Researcher: A loop phenylalanine, ringed by the binder's hydrophobic side chains, stands out in this site on a biotin/lipoyl-binding protein from Flavobacteriaceae.

The target sequence is: MSDYLIAVNEDEIQVEKTAVEALDMVSIDSSNFHLLRDNKAFEVEVLATDFLNKTVKLSVNGNPYEVKIEDEYDQQVKEMGLFAVTAQKVNSIKAPMPGLIVDVMVTEGQEISEGTPLIVLSAMKMENIILSQGDGIVKSIEVKKDDAVEKGQLIIEME

The starting minibinder, of 89 residues, is: GKPDKKFLLLIYLKIARFFGISLEALLFIPFLMNNISVLLKLPKEEFEEIIKEAEELIGNFEEFKETIKKIKRYYRNYQEYKKRKEKNQ

Structure prediction before any mutation:
Amino acid sequence: MSDYLIAVNEDEIQVEKTAVEALDMVSIDSSNFHLLRDNKAFEVEVLATDFLNKTVKLSVNGNPYEVKIEDEYDQQVKEMGLFAVTAQKVNSIKAPMPGLIVDVMVTEGQEISEGTPLIVLSAMKMENIILSQGDGIVKSIEVKKDDAVEKGQLIIEME
Amino acid sequence: GKPDKKFLLLIYLKIARFFGISLEALLFIPFLMNNISVLLKLPKEEFEEIIKEAEELIGNFEEFKETIKKIKRYYRNYQEYKKRKEKNQ
């Protein structure tokens, strides 16, 4: 059985696959579970899930908890690349962090789709590729190569 | 008694299993998205091998399938940009 070392906040916790499989937890419905451990019963409710951020909000016997798995790769993401996943349609593209514009990969009037590379931003000792979060046409580009930008600074405006 | 951190983590992982998500998928798929800039720069053959592994790992969990589709689209778009930039130099 493979074991995993998982960081939760500042703690490292070793997890055995067999321990997960052996946990006596049954589903009552899609968000409610009943768990037995050491002759004690626990009522578990899932309040929210965000598996891409490895976060679950749950209630155990009415007490809320937020469980987030943070591993060494989460730290690398902050240094190696940035991807915003919250917007389905965006009228403006803003700098997600302070840095220097290394490249502008689109032109005014260009038709773009979700996932189109827009700029390369040098920040946190790495080059970050900023991707479009939606479809549109580039109305104006407010930055150029070698510009210093601040978090939230307008970079590209869409029609 | 409050549940300790390990107990909460076991509950979390068991809930993920009920959603059809293995621990391996839970760690790997977010890792791919969180490192998208690195993935976009890979040669096509290496990228496709990683995607094949990801697809085998996630089974039928729809949210992660959509994530992989996004990653594939992002890769294509970046490679097209790189080809255009090399042609213009």

Modeller: That is target Phe51. All structures and outcomes here come from comparing computed models, and none is measured. Edited residues are always the binder's, and the partners they touch are the target's. The parent sequence is the best design so far.

Researcher: Evaluate Asn34 to Arg with Phe61 to Tyr. Asn34 only grazes Asp74 and Val77, while Phe61 rests on Phe51.

Modeller: This variant probably outperforms the start and becomes the parent sequence. Arg34 forms salt bridges with Asp71 and Asp74 and lies against Tyr73, though near the positive Lys54. Tyr61 stays on Phe51. Charge pairing may explain the gain, but neither edit is isolated.

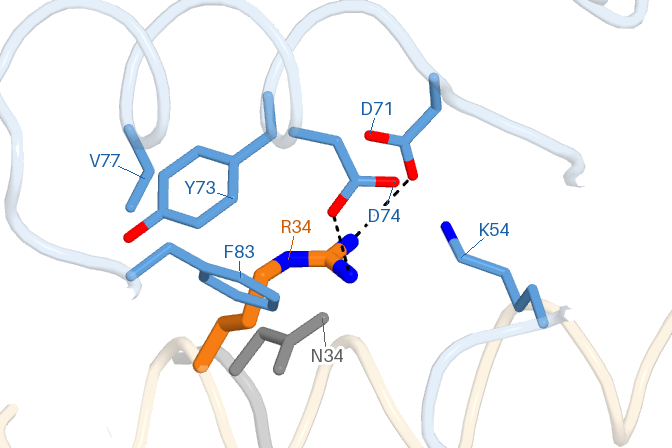
Asn34 to Arg, with the old side chain gray, the new one orange, and target residues including Asp71, Tyr73 and Asp74 blue. Only one of the repeated predictions is pictured each time, with dashes for its possible hydrogen bonds; the discussion ignores those that don't recur across predictions.

Researcher: Is Tyr12 to Phe with Ser37 to Gln expected to enhance or reduce affinity? Tyr12 sits among Lys54, Thr55, Val56, Val67 and Ile69, hydrogen-bonding to the Lys54 backbone. Ser37 bonds to the Ile129 backbone.

Modeller: It is expected to enhance it, and both edits carry forward. Phe12 loses the hydrogen bond but adds Phe51. Gln37 keeps its bond and reaches Leu82 and Asn128. Broader packing plausibly helps.

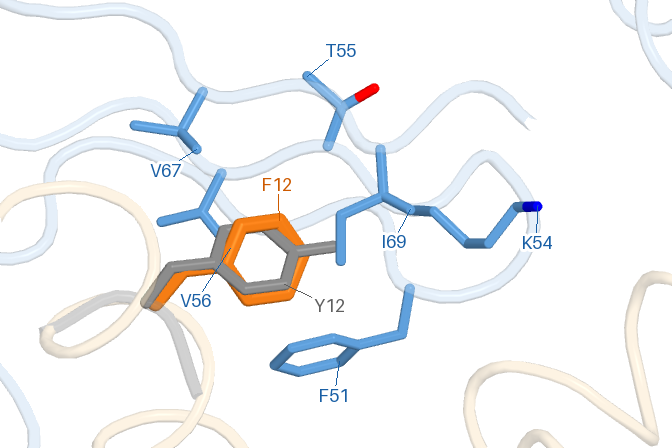
Tyr12 to Phe among target Phe51, Lys54, Val56 and Ile69.

Researcher: Do Phe7 to Ile and Ile11 to Leu weaken binding? Phe7 covers Leu35, Arg37 and Phe42, and Ile11 meets Leu35 and Val44.

Modeller: Yes, they are predicted to, so the parent sequence stands. Ile7 retains only Arg37, and Leu11 trades Leu35 for Leu23 and Leu58. Uncovering Leu35 and Phe42 is the likely cost.

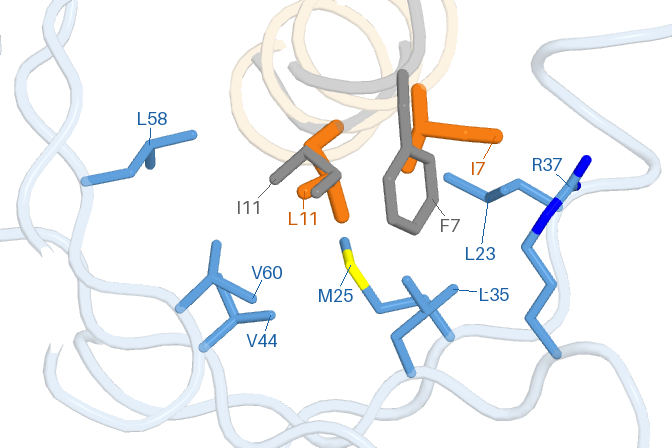
Phe7 to Ile and Ile11 to Leu near target Leu35, Arg37 and Val44.

Researcher: Is Pro3 to Ile with Leu26 to Phe an upgrade or a downgrade? Pro3 touches Val60 and Tyr65, and Leu26 touches Phe51 and Lys54.

Modeller: A large predicted downgrade, and it is dropped. Both positions keep their partners and Phe26 adds Ile69, but binder Lys6 loses a bond to the Gln14 backbone and binder Leu23 leaves Ile6. The ring may crowd the interface, though the contacts hardly explain so large a fall.

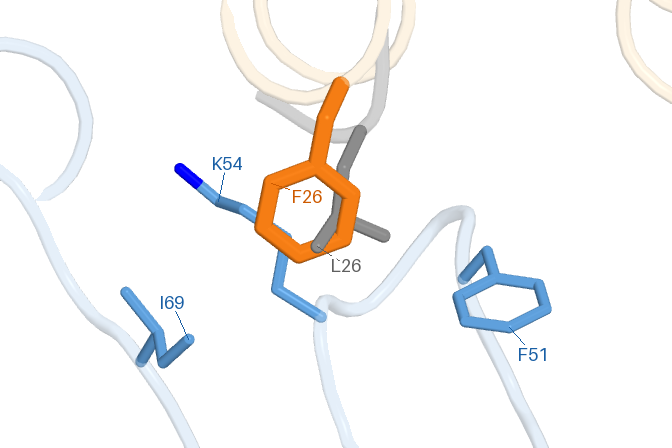
Leu26 to Phe beside target Phe51, Lys54 and Ile69.

Researcher: How does Ile21 to Val with Met33 to Ala stack up? Ile21 leans on Phe51, and Met33 on Phe83.

Modeller: Roughly level in the predictions, so neither is kept. Val21 still reaches Phe51, while Ala33 meets Leu82 and bonds to it backbone to backbone, perhaps offsetting the lost methionine contact.

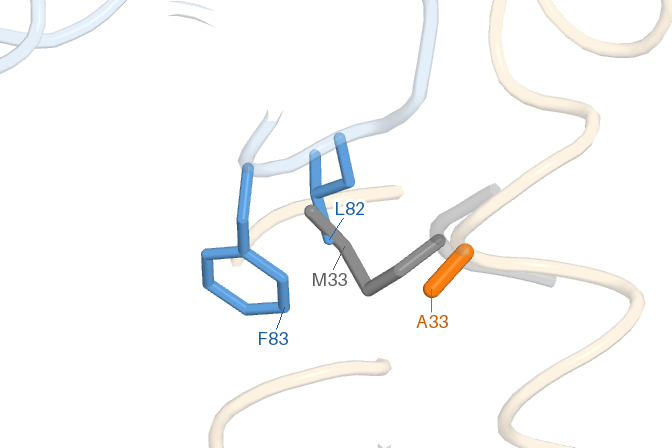
Met33 to Ala beside target Leu82 and Phe83.

Researcher: What about returning Phe12 to Tyr, in its pocket by Phe51, together with Met33 to Ala, next to Phe83? Good idea or bad?

Modeller: Neither, really. Modelled binding holds steady and the parent sequence stays. Tyr12 regains the Lys54 bond and loses Phe51, and Ala33 again meets Leu82. Either ring seems acceptable at position 12.

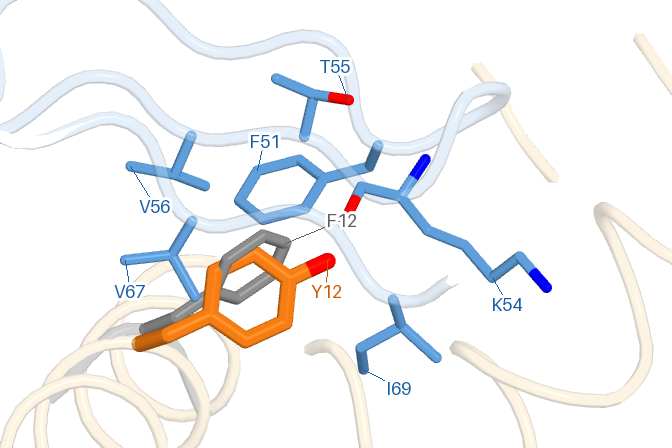
Phe12 to Tyr among target Phe51, Lys54 and Val67.

Researcher: Evaluate Glu24 to Asp with Tyr78 to Phe. Glu24 lies against Tyr4 and hydrogen-bonds to it, and Tyr78 contacts Pro117 and Ile129.

Modeller: It probably matches the parent sequence, which is retained. Asp24 preserves the hydrogen bond and Phe78 still meets Ile129, so the lost packing appears dispensable.

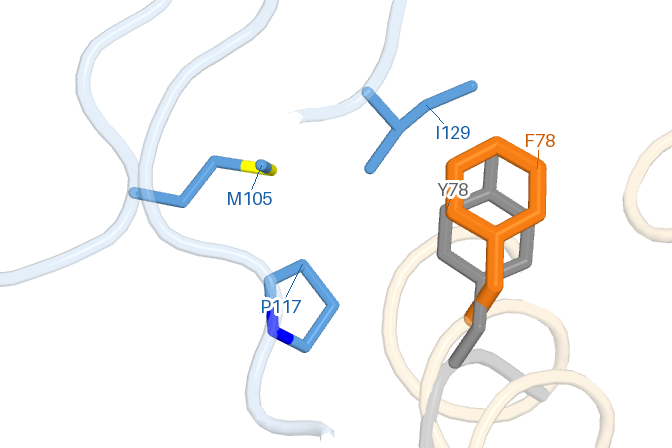
Tyr78 to Phe near target Met105, Pro117 and Ile129.

Researcher: Should Leu26 to Ala with Glu63 to Ile enhance or reduce affinity? Leu26 sits against Phe51 and Lys54, and Glu63 touches Leu52 near the similarly charged Asp50.

Modeller: It is expected to reduce it sharply, and is discarded. The binder cannot be placed reliably, so new contacts are unknown. Alanine may leave a hollow beside Phe51, but Ile63 could also be responsible.

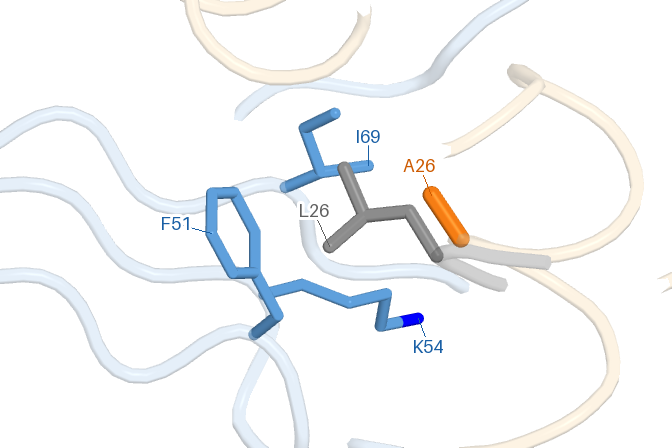
Leu26 to Ala with target Phe51, Lys54 and Ile69.

Researcher: Do Phe7 to Tyr, Ile11 to Val and Phe64 to Arg weaken binding? Phe7 and Ile11 share the Leu35 patch, while Phe64 covers Phe51 and Leu52.

Modeller: Yes, severely in the prediction, and none is kept. No trustworthy bound arrangement emerges. Putting a charge against hydrophobic residues is a plausible cause, though the edits cannot be separated.

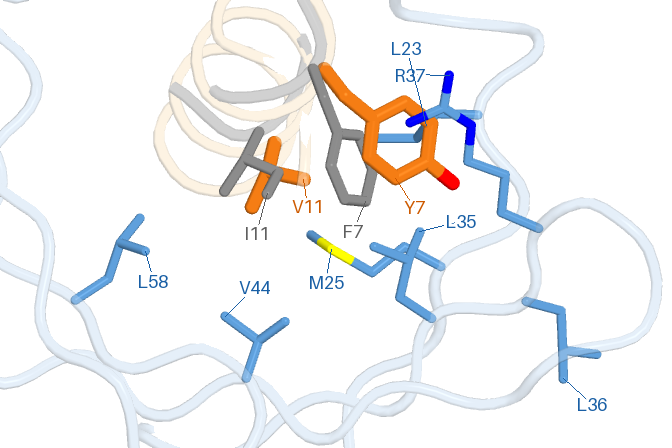
Phe7 to Tyr and Ile11 to Val with target Leu35, Arg37 and Val44.

Researcher: Is Ile15 to Met with Tyr78 to Asp an upgrade or a downgrade? Ile15 touches Val46, and Tyr78 spans Pro117 and Ile129.

Modeller: A predicted sideways move, leaving the parent sequence unchanged. Met15 adds Phe33, Phe51 and Val56, while Asp78 scarcely reaches Ile129. A gain and a loss may cancel, or both positions may be tolerant.

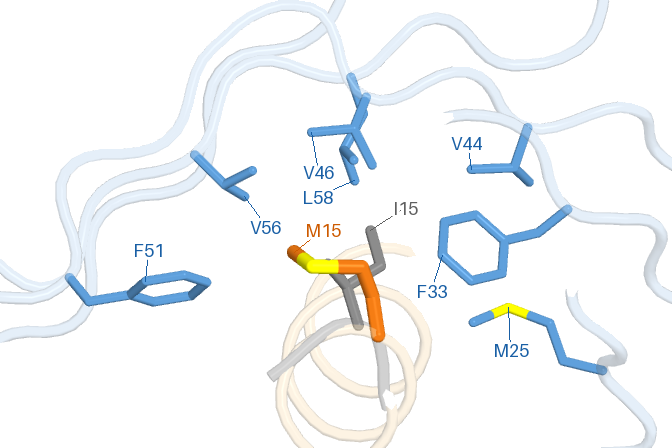
Ile15 to Met among target Phe33, Val46, Phe51 and Val56.

Researcher: How do Phe19 to Asn, Leu23 to Ile and Ile58 to Ala stack up? Phe19 contacts Thr49 and Phe51, Leu23 contacts Tyr4 and Ile6, and Ile58 has no consistent partner.

Modeller: Ahead on computed binding, so this becomes the parent sequence. Asn19 keeps Phe51, Ile23 keeps Tyr4 and swaps Ile6 for Lys17 and Val20, and Ala58 still lacks a partner. Binder Ile11 and Ile15 gain Met25. The first helix may seat better, but no single edit can take the credit.

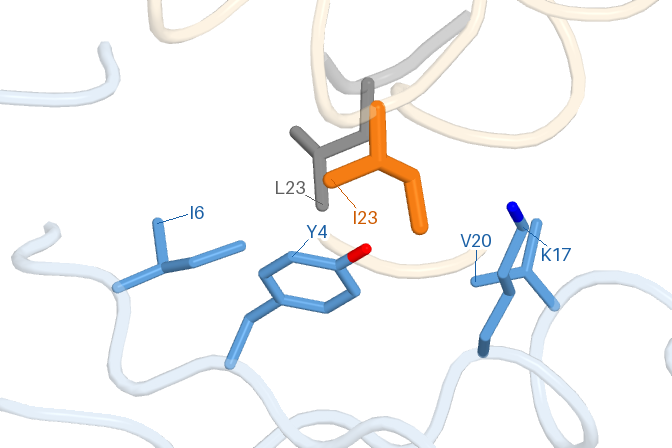
Leu23 to Ile among target Tyr4, Ile6, Lys17 and Val20.

Researcher: Phe12 to Trp with Arg34 to Pro: good idea or bad? Phe12 occupies its pocket, and Arg34 now bonds to Asn53, touches Tyr73 and pairs with Asp74.

Modeller: Bad idea; predicted binding drops steeply, and the variant is set aside. Trp12 keeps the pocket contacts, adding Thr49 and a Lys54 backbone bond, but Pro34 holds nothing steadily. Proline removes the salt bridge and may distort the second helix, although tryptophan's bulk could contribute.

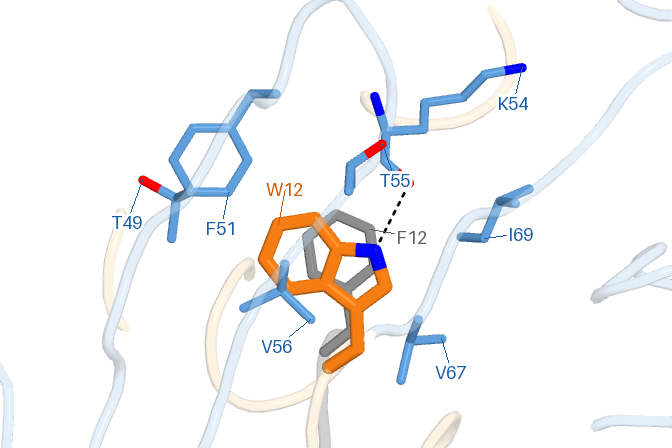
Phe12 to Trp among target Thr49, Phe51, Lys54 and Val56.

Researcher: Evaluate Arg17 to Lys with Lys70 to Arg. The present residues form salt bridges with Glu21 and Glu114, respectively.

Modeller: It probably matches the parent sequence and is not adopted. Both bridges survive with some added packing, suggesting that either positive side chain serves.

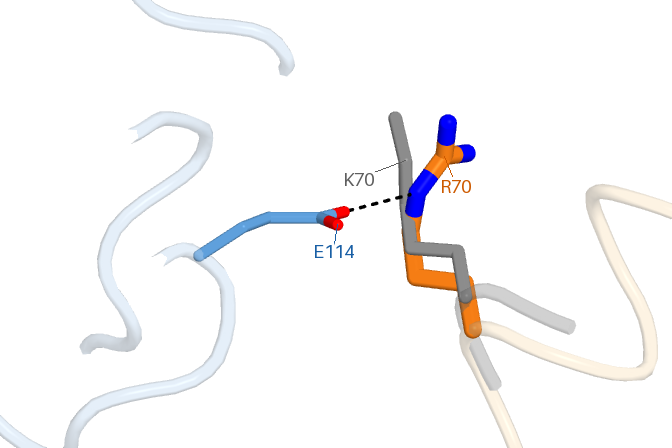
Lys70 to Arg beside target Glu114.

Researcher: Should Lys5 to Ser, Glu24 to Phe and Arg34 to Ile enhance or reduce affinity? Lys5 pairs with Asp11, Glu24 engages Tyr4 and Lys17, and Arg34 holds Asn53, Tyr73 and Asp74.

Modeller: They are expected to reduce it, so the parent sequence stays. Ser5 merely brushes Ile13, Phe24 hardly meets Tyr4, and Ile34 rests on Val77. The lost salt bridges are the likely reason.

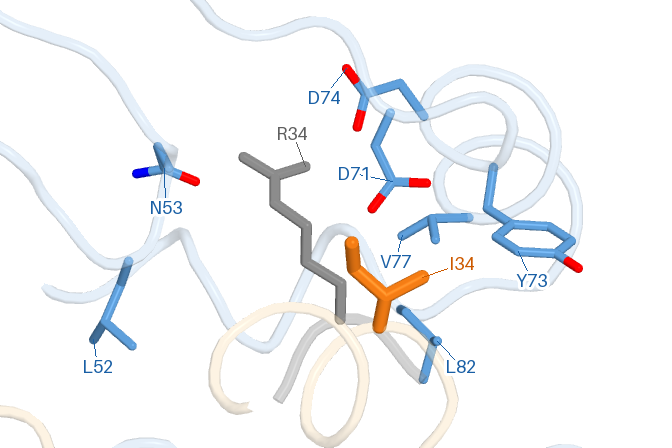
Arg34 to Ile near target Asn53, Tyr73, Asp74 and Val77.

Researcher: Do Phe31 to His and Phe64 to Leu weaken binding? Phe31 skims Asp71, while Phe64 lies across Phe51 and Leu52.

Modeller: Yes, modelled binding weakens, and neither is kept. His31 remains marginal, Leu64 loses Phe51 and only grazes Leu52, and binder Arg34 loses its Asn53 bond. Thinner cover over that loop may be the cause.

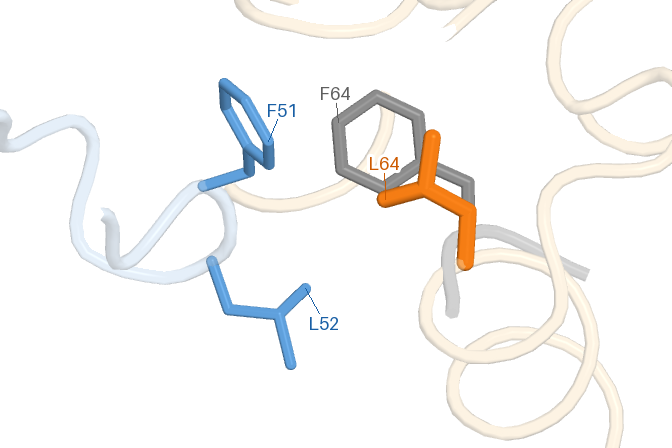
Phe64 to Leu beside target Phe51 and Leu52.

Researcher: Which design is best overall?

Modeller: The one carrying Phe12, Asn19, Ile23, Arg34, Gln37, Ala58 and Tyr61. It is predicted to bind far better than the start, with a confidently modelled interface.

Its sequence is: GKPDKKFLLLIFLKIARFNGISIEALLFIPFLMRNIQVLLKLPKEEFEEIIKEAEELAGNYEEFKETIKKIKRYYRNYQEYKKRKEKNQ

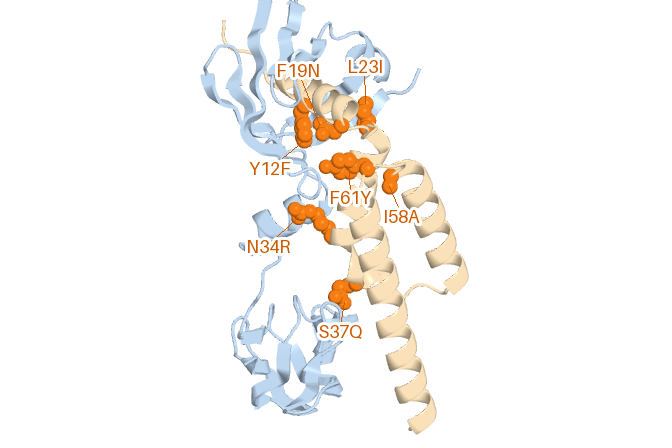
The final complex, with the target pale blue, the binder pale orange and side chains that differ from the start as orange spheres.

Researcher: What does this target want from a binder?

Modeller: The predictions favor a hydrophobic first helix along the target's strands, with binder Phe7 and Ile11 over Leu35, and Phe or Tyr at position 12. They favor enclosing target Phe51 with binder Leu26 and aromatic rings at 61 and 64. Around that core, they favor binder Arg34 near Asp74, Lys5 near Asp11, an acid at 24 bonding to Tyr4, and Gln37 on the Ile129 backbone. Binder positions 15, 21, 33 and 78 look more tolerant, and 17 and 70 accept Lys or Arg.

Because the edits come in groups, the warnings are inferences: avoid resizing Leu26, removing the rings at 7 or 64, putting proline at 34, or replacing salt-bridging residues with uncharged ones.